# Antibody swaps against a putative Se/S carrier protein-like domain

The target is a putative Se/S carrier protein-like domain-containing protein from Lachnospiraceae: MREKKEKLVVSFLTTTQAMAAEKYCQSNQIPGRLIPLPSEISAECGIAWCTGLEEEERICQVIQDGGIQATGIHRVYLYE

The starting antibody Fv, numbered sequentially along its heavy chain (HC) and light chain (LC), is: VH: EVQLVESGGGLVQPGGSLRLSCAASGFTDKSTKSHWVRQAPGKGLEWVGLILLFISGTIYDPKFQDRATISADNSKNTAYLQMNSLRAEDTAVYYCARQTLNNPWYWGQGTLVTVSS VL: DIQMTQSPSSLSASVGDRVTITCRASRDISNYLNWYQQKPGKAPKVLIYYTDNLEEGVPSRFSGSGSGTDYTLTISSLQPEDFATYYCLQSYISPKTFGQGTKVEIK

A model of the two together, with the target as the first chain:
Amino acid sequence: MREKKEKLVVSFLTTTQAMAAEKYCQSNQIPGRLIPLPSEISAECGIAWCTGLEEEERICQVIQDGGIQATGIHRVYLYE
Amino acid sequence: EVQLVESGGGLVQPGGSLRLSCAASGFTDKSTKSHWVRQAPGKGLEWVGLILLFISGTIYDPKFQDRATISADNSKNTAYLQMNSLRAEDTAVYYCARQTLNNPWYWGQGTLVTVSS
Amino acid sequence: DIQMTQSPSSLSASVGDRVTITCRASRDISNYLNWYQQKPGKAPKVLIYYTDNLEEGVPSRFSGSGSGTDYTLTISSLQPEDFATYYCLQSYISPKTFGQGTKVEIK
Repeated sequence: MREKKEKLVVSFLTTTQAMAAEKYCQSNQIPGRLIPLPSEISAECGIAWCTGLEEEERICQVIQDGGIQATGIHRVYLYE
Repeated sequence: EVQLVESGGGLVQPGGSLRLSCAASGFTDKSTKSHWVRQAPGKGLEWVGLILLFISGTIYDPKFQDRATISADNSKNTAYLQMNSLRAEDTAVYYCARQTLNNPWYWGQGTLVTVSS
Repeated sequence: DIQMTQSPSSLSASVGDRVTITCRASRDISNYLNWYQQKPGKAPKVLIYYTDNLEEGVPSRFSGSGSGTDYTLTISSLQPEDFATYYCLQSYISPKTFGQGTKVEIK
């Protein structure tokens, strides 16, 4: 049985920025994965970083320290 | 010296709107978030929402999500709270707070919003 | 949402007493717990951040401890100027949530 869980999703200006965010998160041991940009956020195609709600502070640090051009942060219900 | 100054409070009729400003100065550490918190007379503190200052992303308490909007103008080092459809129970002192890299929140003095006919 | 249960709701103590205020979170908040002091008519001021870090300028009689779901603010020797209401805040997961406050009165 699969349940939707509330996740923290970061959207990015470009695919290159999404890949940079993934690399920084991996380097900082922040769990997560790249996903297609959820339709709840935008009808546009794109890539987002999906992580747990508890990673909010660490994600903010990564985006700020890495100079990553994120376009938003969202709480979205997604399947694990 | 860090300083946060809220403005825009006052008397508002039920059904009206508020638009509050929070001007920041003196911060030497990186600010990560600006928060809005309110306190009804004689009551505790209630978190309204935040904005991530470096990307303008917002998160709200679900109680306010349909009628609150938080924004920021980084060139003016100022955050804003807009709330619509005000009711008497929205009467409160509204504080802004700025969160820095080391995770403490620094607060402004607050601005009183009174919702009354 | 994470609920924060603060106790006691109020207390009376004498100058020089050791005062302990606790906050219990409804789930693990990984030390993302701050303590604030609020005097009547004034904005809250940070005392302790991230469980046990004393803010610059705050007297050393204030200290914080805890982990997981249980956190404590201690005032080792209560002074007259410590009459105030104290709040805990979890900053781990949005929405951020406060304890209901503890009013400290000096006998």

All structures and outcomes here come from computational prediction, and none has been confirmed by experiment.

## The third CDR loops and their neighbors

What does HC L101->Q + LC Y92->R do to the starting design? HC L101 rests against target Q61, and LC Y92 against target E54.

The mutant scores far above the start and becomes the parent. HC Q101 only grazes target Q61 and D65, while LC R92 still lies against E54. Polar and positive side chains plausibly suit this acidic surface, though neither swap can be credited alone.

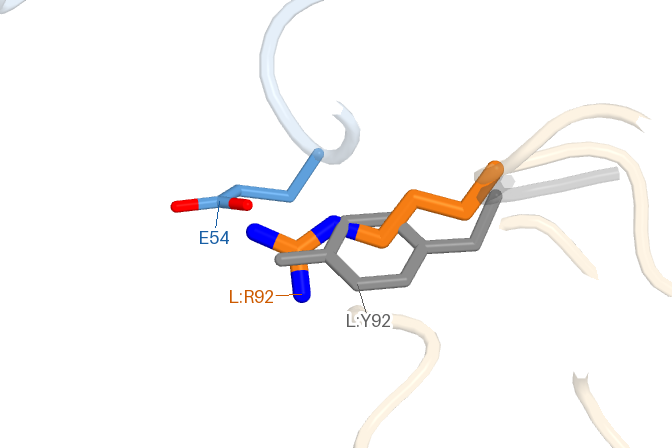
LC Y92->R beside target E54, with the old side chain gray, the new one orange and target residues blue. Only one of the repeated predictions is pictured each time, with dashes for its possible hydrogen bonds; a bond that most other predictions lack is treated as absent in the text.

How does the new parent respond to HC I55->T + LC P95->G? HC I55 contacts target A70, and LC P95 brushes target R75.

A large loss is predicted, so the parent stays. The antibody sits differently, with HC T55 just reaching target C60 and LC G95 making no lasting contact. Trading rigid proline for flexible glycine may loosen CDR-L3, but either swap could be responsible.

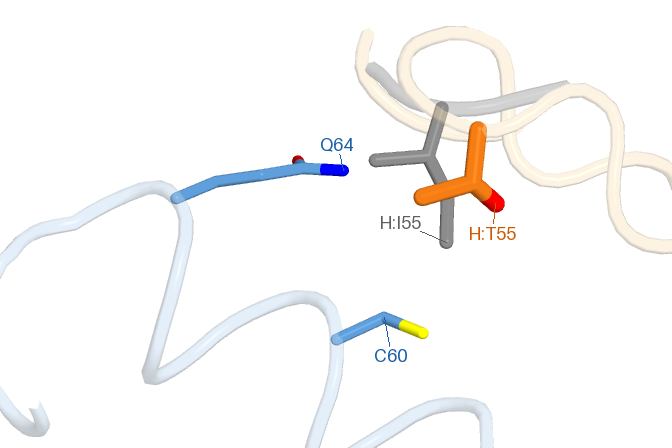
HC I55->T with target C60 and Q64, the old binder overlaid on the new pose.

What follows from HC F54->L + LC R92->K? The HC F54 ring covers the helical target residues C60, I63 and Q64, and LC R92 meets target E54.

The mutant scores about level with the parent and is not kept. HC L54 holds I63 and Q64, while LC K92 skims target E54, E56 and E57. Each swap preserves chemical character, and new packing by neighbors may offset the lost contacts.

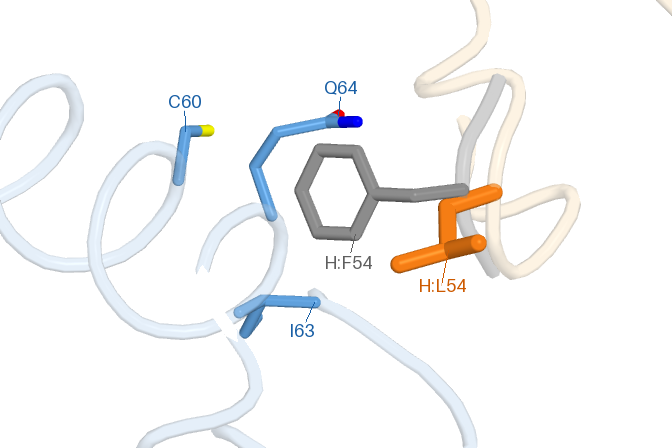
HC F54->L with target C60, I63 and Q64.

## CDR-H2 and the target's strand and helix

HC S56 has no consistent contact with the target, so how does HC S56->P fare?

It is predicted to stabilize the complex and is carried forward. HC P56 lies against the target strand at T71 and G72 and forms a backbone-to-backbone hydrogen bond with I73. Proline restricts the backbone, which probably holds the loop in a shape that fits the strand.

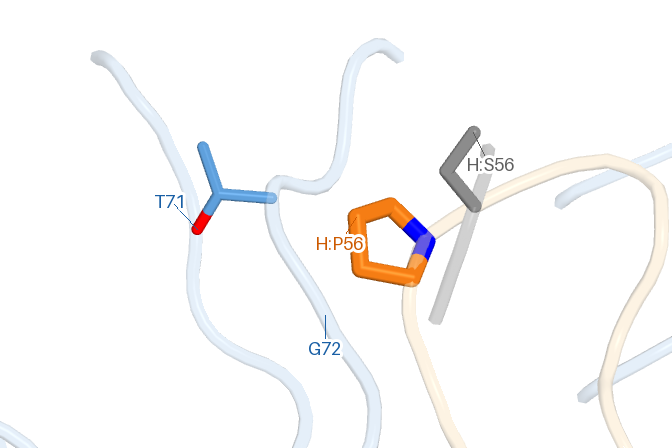
HC S56->P with target T71 and G72.

What is the effect of HC L52->F + LC S91->Y? In the parent, HC L52 touches target I73, and LC S91 hardly reaches target E57.

The pair is expected to enhance affinity, and this mutant becomes the parent. HC F52 spans target E56, C60 and I73, bridging helix and strand, and LC Y91 settles against E57. The rings likely fill space the smaller residues left empty, though their shares cannot be separated.

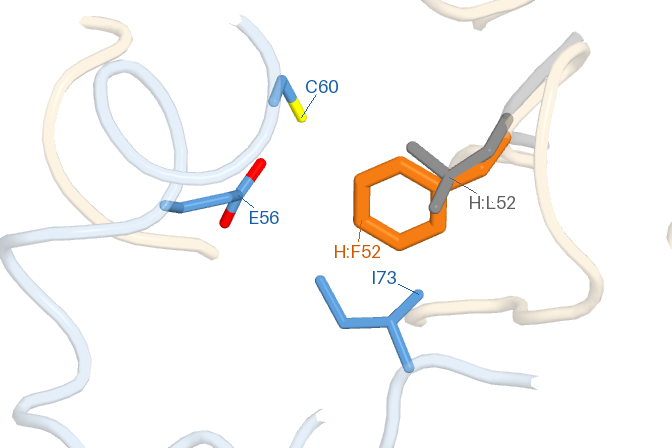
HC L52->F with target E56, C60 and I73.

Where does HC F52->I + HC I59->L leave the design? HC F52 covers target E56, C60 and I73, and HC I59 leans on target R75.

It scores below the parent and is dropped. HC L59 still meets R75, but HC I52 retains only I73. The shorter side chain's failure to reach the helix is the likelier cause.

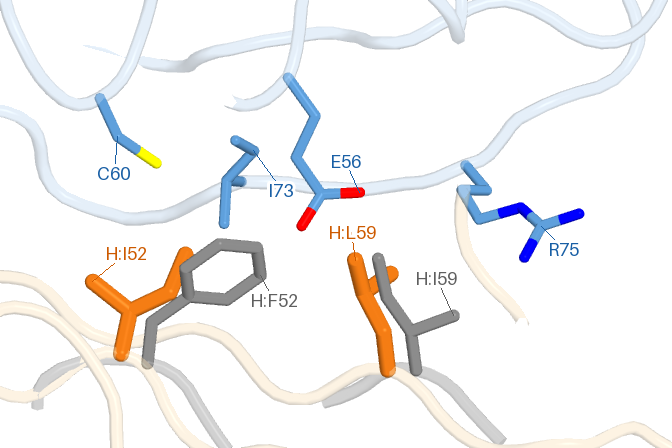
HC F52->I + HC I59->L with target E56, C60, I73 and R75.

## Around target E56, E57 and R75

What happens with HC I59->H + LC S94->Y? HC I59 contacts target R75, while LC S94 hydrogen-bonds to target E56 and makes a backbone hydrogen bond to R75.

This pair is predicted to destabilize the complex greatly and is discarded. HC H59 stays on R75. LC Y94 bonds to E56 and presses on both residues, but the backbone bond disappears, as does the salt bridge from LC K96 to target E57. The bulky ring may disturb this polar network.

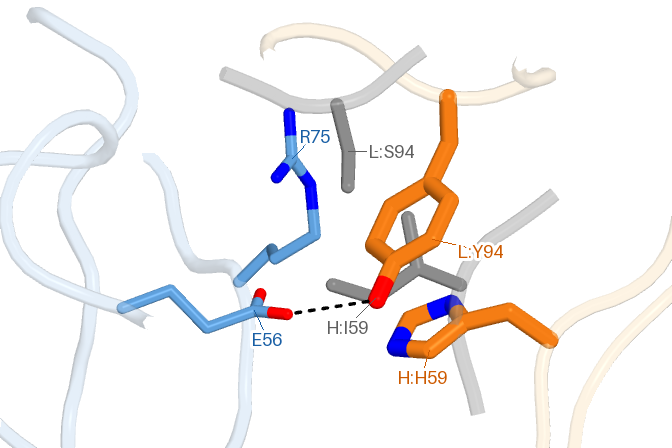
LC S94->Y + HC I59->H with target E56 and R75.

How does HC K33->H + LC Y32->W compare with the parent? HC K33 forms salt bridges with target E56 and E57, and LC Y32 lies against E57.

The result is a predicted loss, and the parent stands. LC W32 keeps the E57 contact, but HC H33 only brushes E56, E57 and C60. Histidine is shorter than lysine and mostly uncharged, so the missing salt bridges offer a likely explanation.

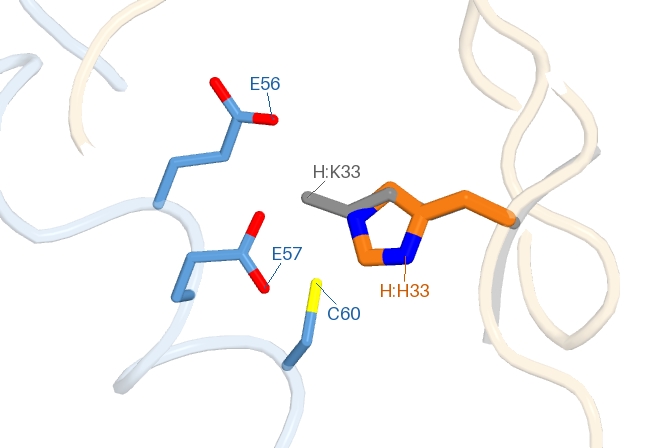
HC K33->H with target E56, E57 and C60.

What comes of LC S94->N + LC K96->W? LC S94 bonds to target E56 and R75, and LC K96 pairs its charge with target E56 and E57.

The mutant is expected to reduce affinity sharply and is set aside. LC N94 reproduces serine's hydrogen bonds, whereas LC W96 scarcely meets the glutamates. This points to the lost positive charge, although the swap is not tested alone.

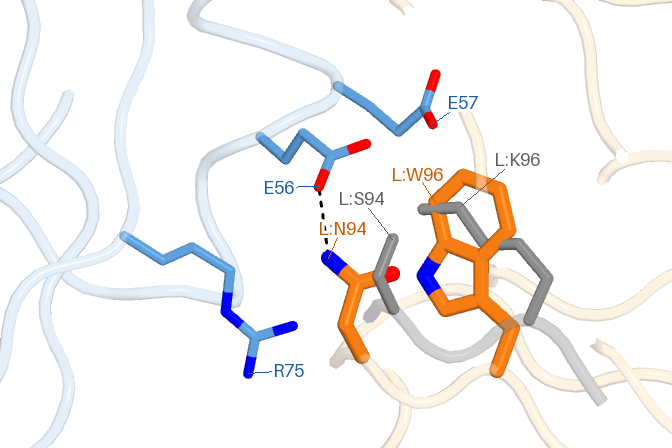
LC S94->N + LC K96->W with target E56, E57 and R75.

## The hydrophobic patch and its polar border

How does the complex take HC F54->I + LC S94->V? HC F54 sits on target C60, I63 and Q64, and LC S94 bonds to target E56 and R75.

The mutant scores far below the parent and is rejected. No reliable binding pose emerges, so its contacts cannot be read. Valine lacks serine's hydroxyl and isoleucine covers less surface than phenylalanine, and either could matter.

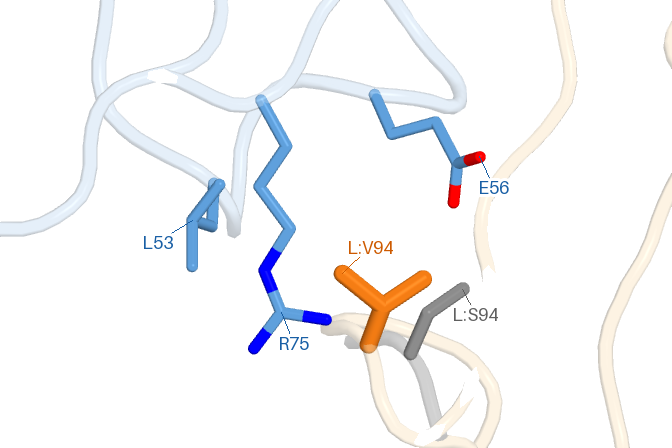
LC S94->V with target L53, E56 and R75.

What does moving a hydroxyl do in HC F52->Y + LC Y32->F? HC F52 touches target E56, C60 and I73, and LC Y32 touches target E57.

The pair is predicted to destabilize the complex, leaving the parent in place. Both rings keep their packing, and HC Y52 adds a hydrogen bond to E56. However, LC S94 loses its own bond to E56 and HC K33 stops packing there, so the new hydroxyl may compete with existing partners.

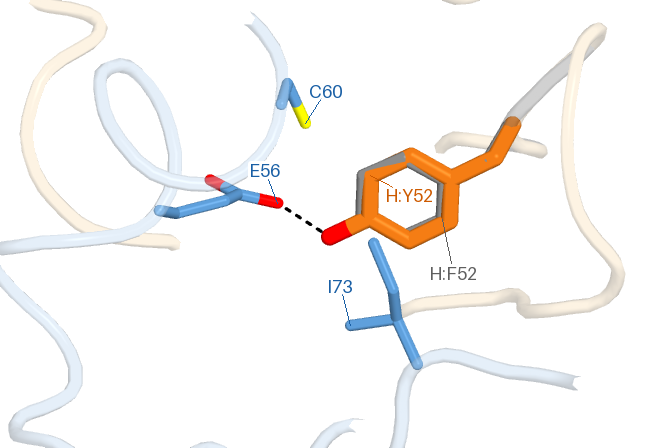
HC F52->Y with target E56, C60 and I73.

What is the outcome of HC F54->R + LC S94->R? The old residues are the ring on target C60, I63 and Q64 and the serine bonded to target E56 and R75.

A large predicted loss rules the mutant out, and its placement on the target is uncertain. Chemistry suggests that HC R54 brings charge to a partly hydrophobic patch, while LC R94 could crowd its site and repel R75.

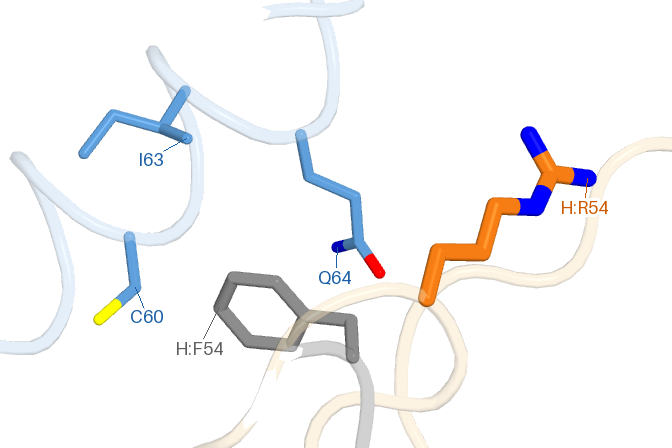
HC F54->R with target C60, I63 and Q64.

How does HC F54->I + LC I93->R perform? HC F54 contacts target C60, I63 and Q64, and LC I93 contacts target E54.

It scores below the parent, which is retained. HC I54 loses I63, and LC R93 shifts onto target L53, with its positive charge near target R75. Both thinner packing and repulsion could contribute. The drop is milder than with HC F54->I + LC S94->V, suggesting that the valine added to that loss.

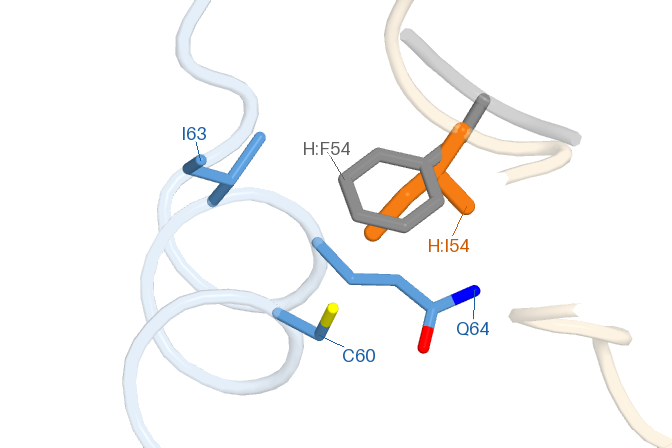
HC F54->I with target C60, I63 and Q64.

## The strand edge and the helix face

What does HC I55->T do by itself? In this parent, HC I55 lies along target A70, G72 and I73.

Essentially no change is predicted, and isoleucine stays. HC T55 keeps I73 and hydrogen-bonds to the backbone of A70 and G72, apparently trading packing for polar contacts. This casts suspicion on LC P95->G in the earlier pairing, although the parent differed then.

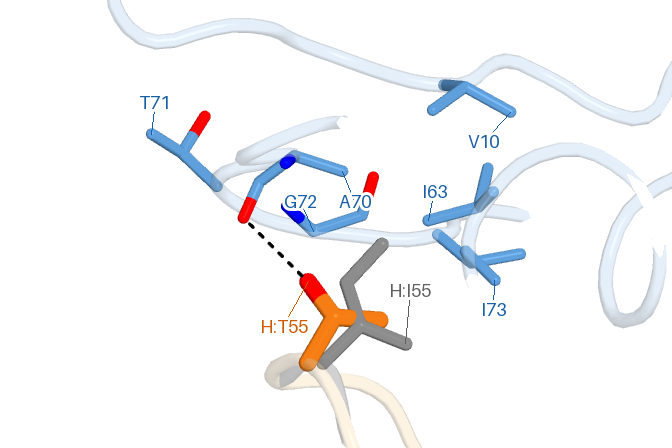
HC I55->T with target V10, I63, A70, T71, G72 and I73.

What about HC P56->G? The proline rests on target T71 and G72 and shares a backbone hydrogen bond with I73.

The swap is expected to reduce affinity, so proline remains. HC G56 preserves the hydrogen bond but not the packing, and HC F54 loses its hold on the target helix. Proline therefore seems to support the surrounding loop as well as touching the strand.

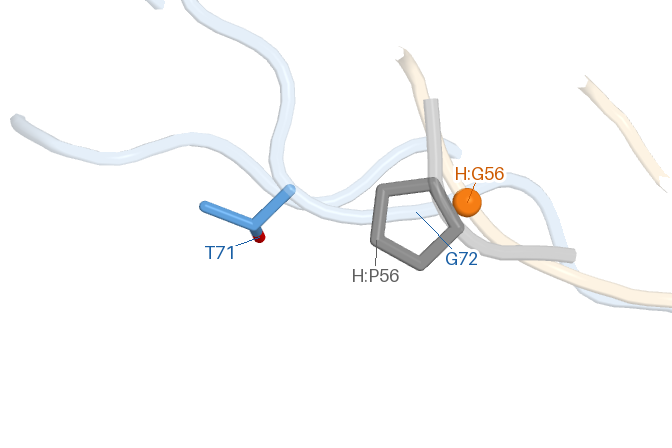
HC P56->G with target T71 and G72.

How do larger rings fare in HC L50->F + LC Y32->W? HC L50 grazes target E56, and LC Y32 sits against target E57.

The mutant scores below the parent and goes no further. HC F50 now presses on E56, but HC F52 loses that contact, hinting at crowding. LC W32 stays on E57, yet it appears in two losing mutants and may carry a cost of its own.

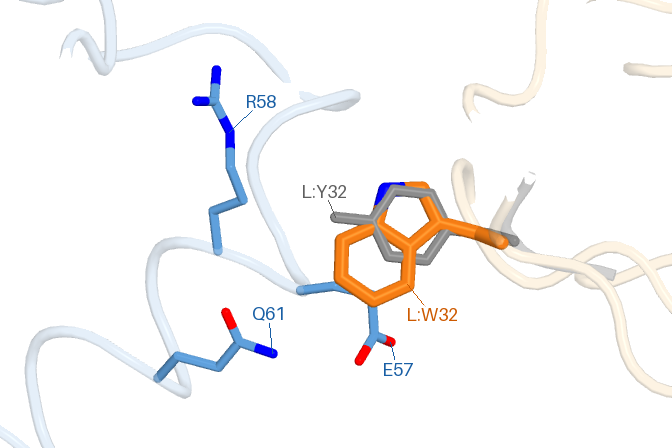
LC Y32->W with target E57, R58 and Q61.

What results from HC T32->L + HC F52->R? HC T32 touches target C60 and hydrogen-bonds to Q64, while HC F52 spans target E56, C60 and I73.

This is a predicted loss, and neither swap is kept. HC L32 contacts Q64 without a hydrogen bond. HC R52 packs against I73 and bonds to its backbone but leaves the helix, and HC K33 loses its salt bridge to E56. The new bond probably cannot repay these losses.

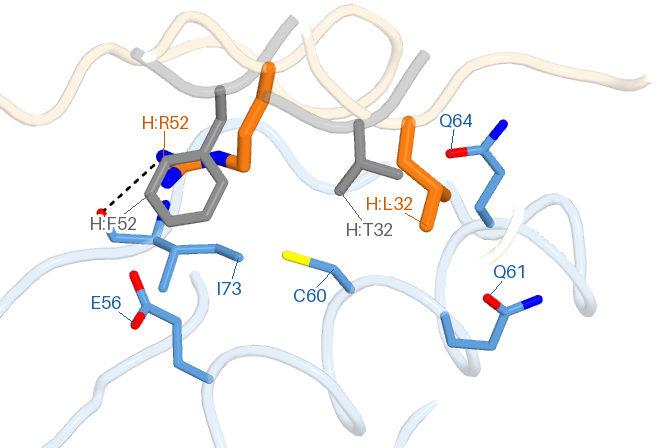
HC F52->R + HC T32->L with target E56, C60, Q61, Q64 and I73.

What does LC Y91->F change? The tyrosine lies against target E57.

Predicted affinity is about unchanged, and the parent is kept. LC F91 makes the same contact, so the hydroxyl appears dispensable.

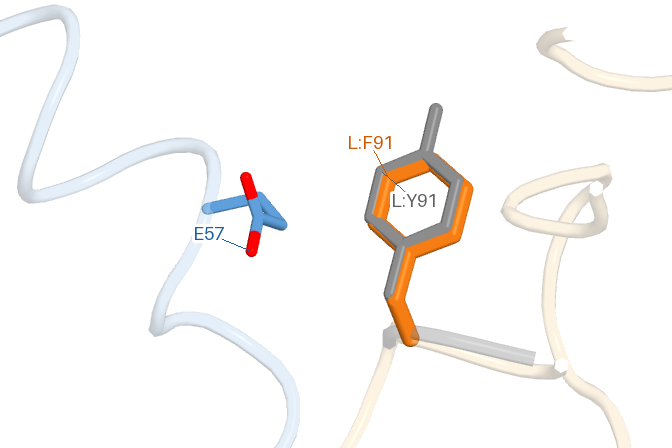
LC Y91->F with target E57.

## What the target favors

The best design carries HC L52->F + HC S56->P + HC L101->Q + LC S91->Y + LC Y92->R and scores far above the start, with a confidently predicted interface.

Its sequence is: VH: EVQLVESGGGLVQPGGSLRLSCAASGFTDKSTKSHWVRQAPGKGLEWVGLIFLFIPGTIYDPKFQDRATISADNSKNTAYLQMNSLRAEDTAVYYCARQTQNNPWYWGQGTLVTVSS VL: DIQMTQSPSSLSASVGDRVTITCRASRDISNYLNWYQQKPGKAPKVLIYYTDNLEEGVPSRFSGSGSGTDYTLTISSLQPEDFATYYCLQYRISPKTFGQGTKVEIK

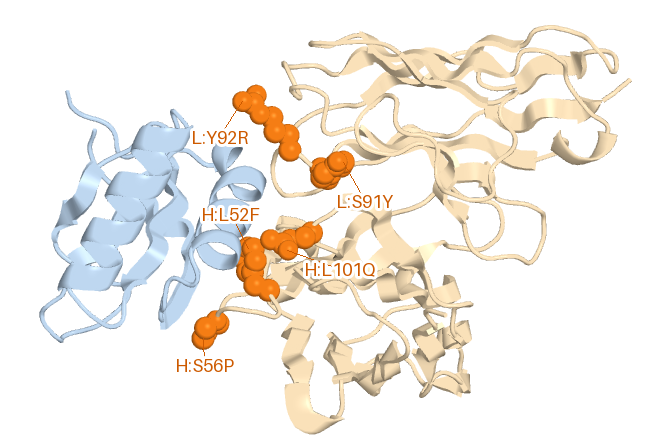
The final complex, with the target pale blue, the binder pale orange and side chains that differ from the start as orange spheres.

Because most swaps come in pairs, many preferences remain inferences. At target E56 and E57, the predictions favor lysines at HC 33 and LC 96, a small hydrogen-bonding residue at LC 94, and an aromatic ring at LC 91, with or without a hydroxyl. At the margins, they favor a positive residue at LC 92 by target E54 and polar residues at HC 32 and 101 by target Q64 and D65.

Target C60, I63 and I73 appear to want hydrophobic cover from phenylalanine at HC 52 and phenylalanine or perhaps leucine at HC 54. Along the strand, proline at HC 56 has the clearest support, and HC 55 accepts isoleucine or threonine.

The predictions weigh against removing the lysines, making CDR-H2 or CDR-L3 more flexible, crowding E56, and placing arginine on the hydrophobic patch or beside target R75.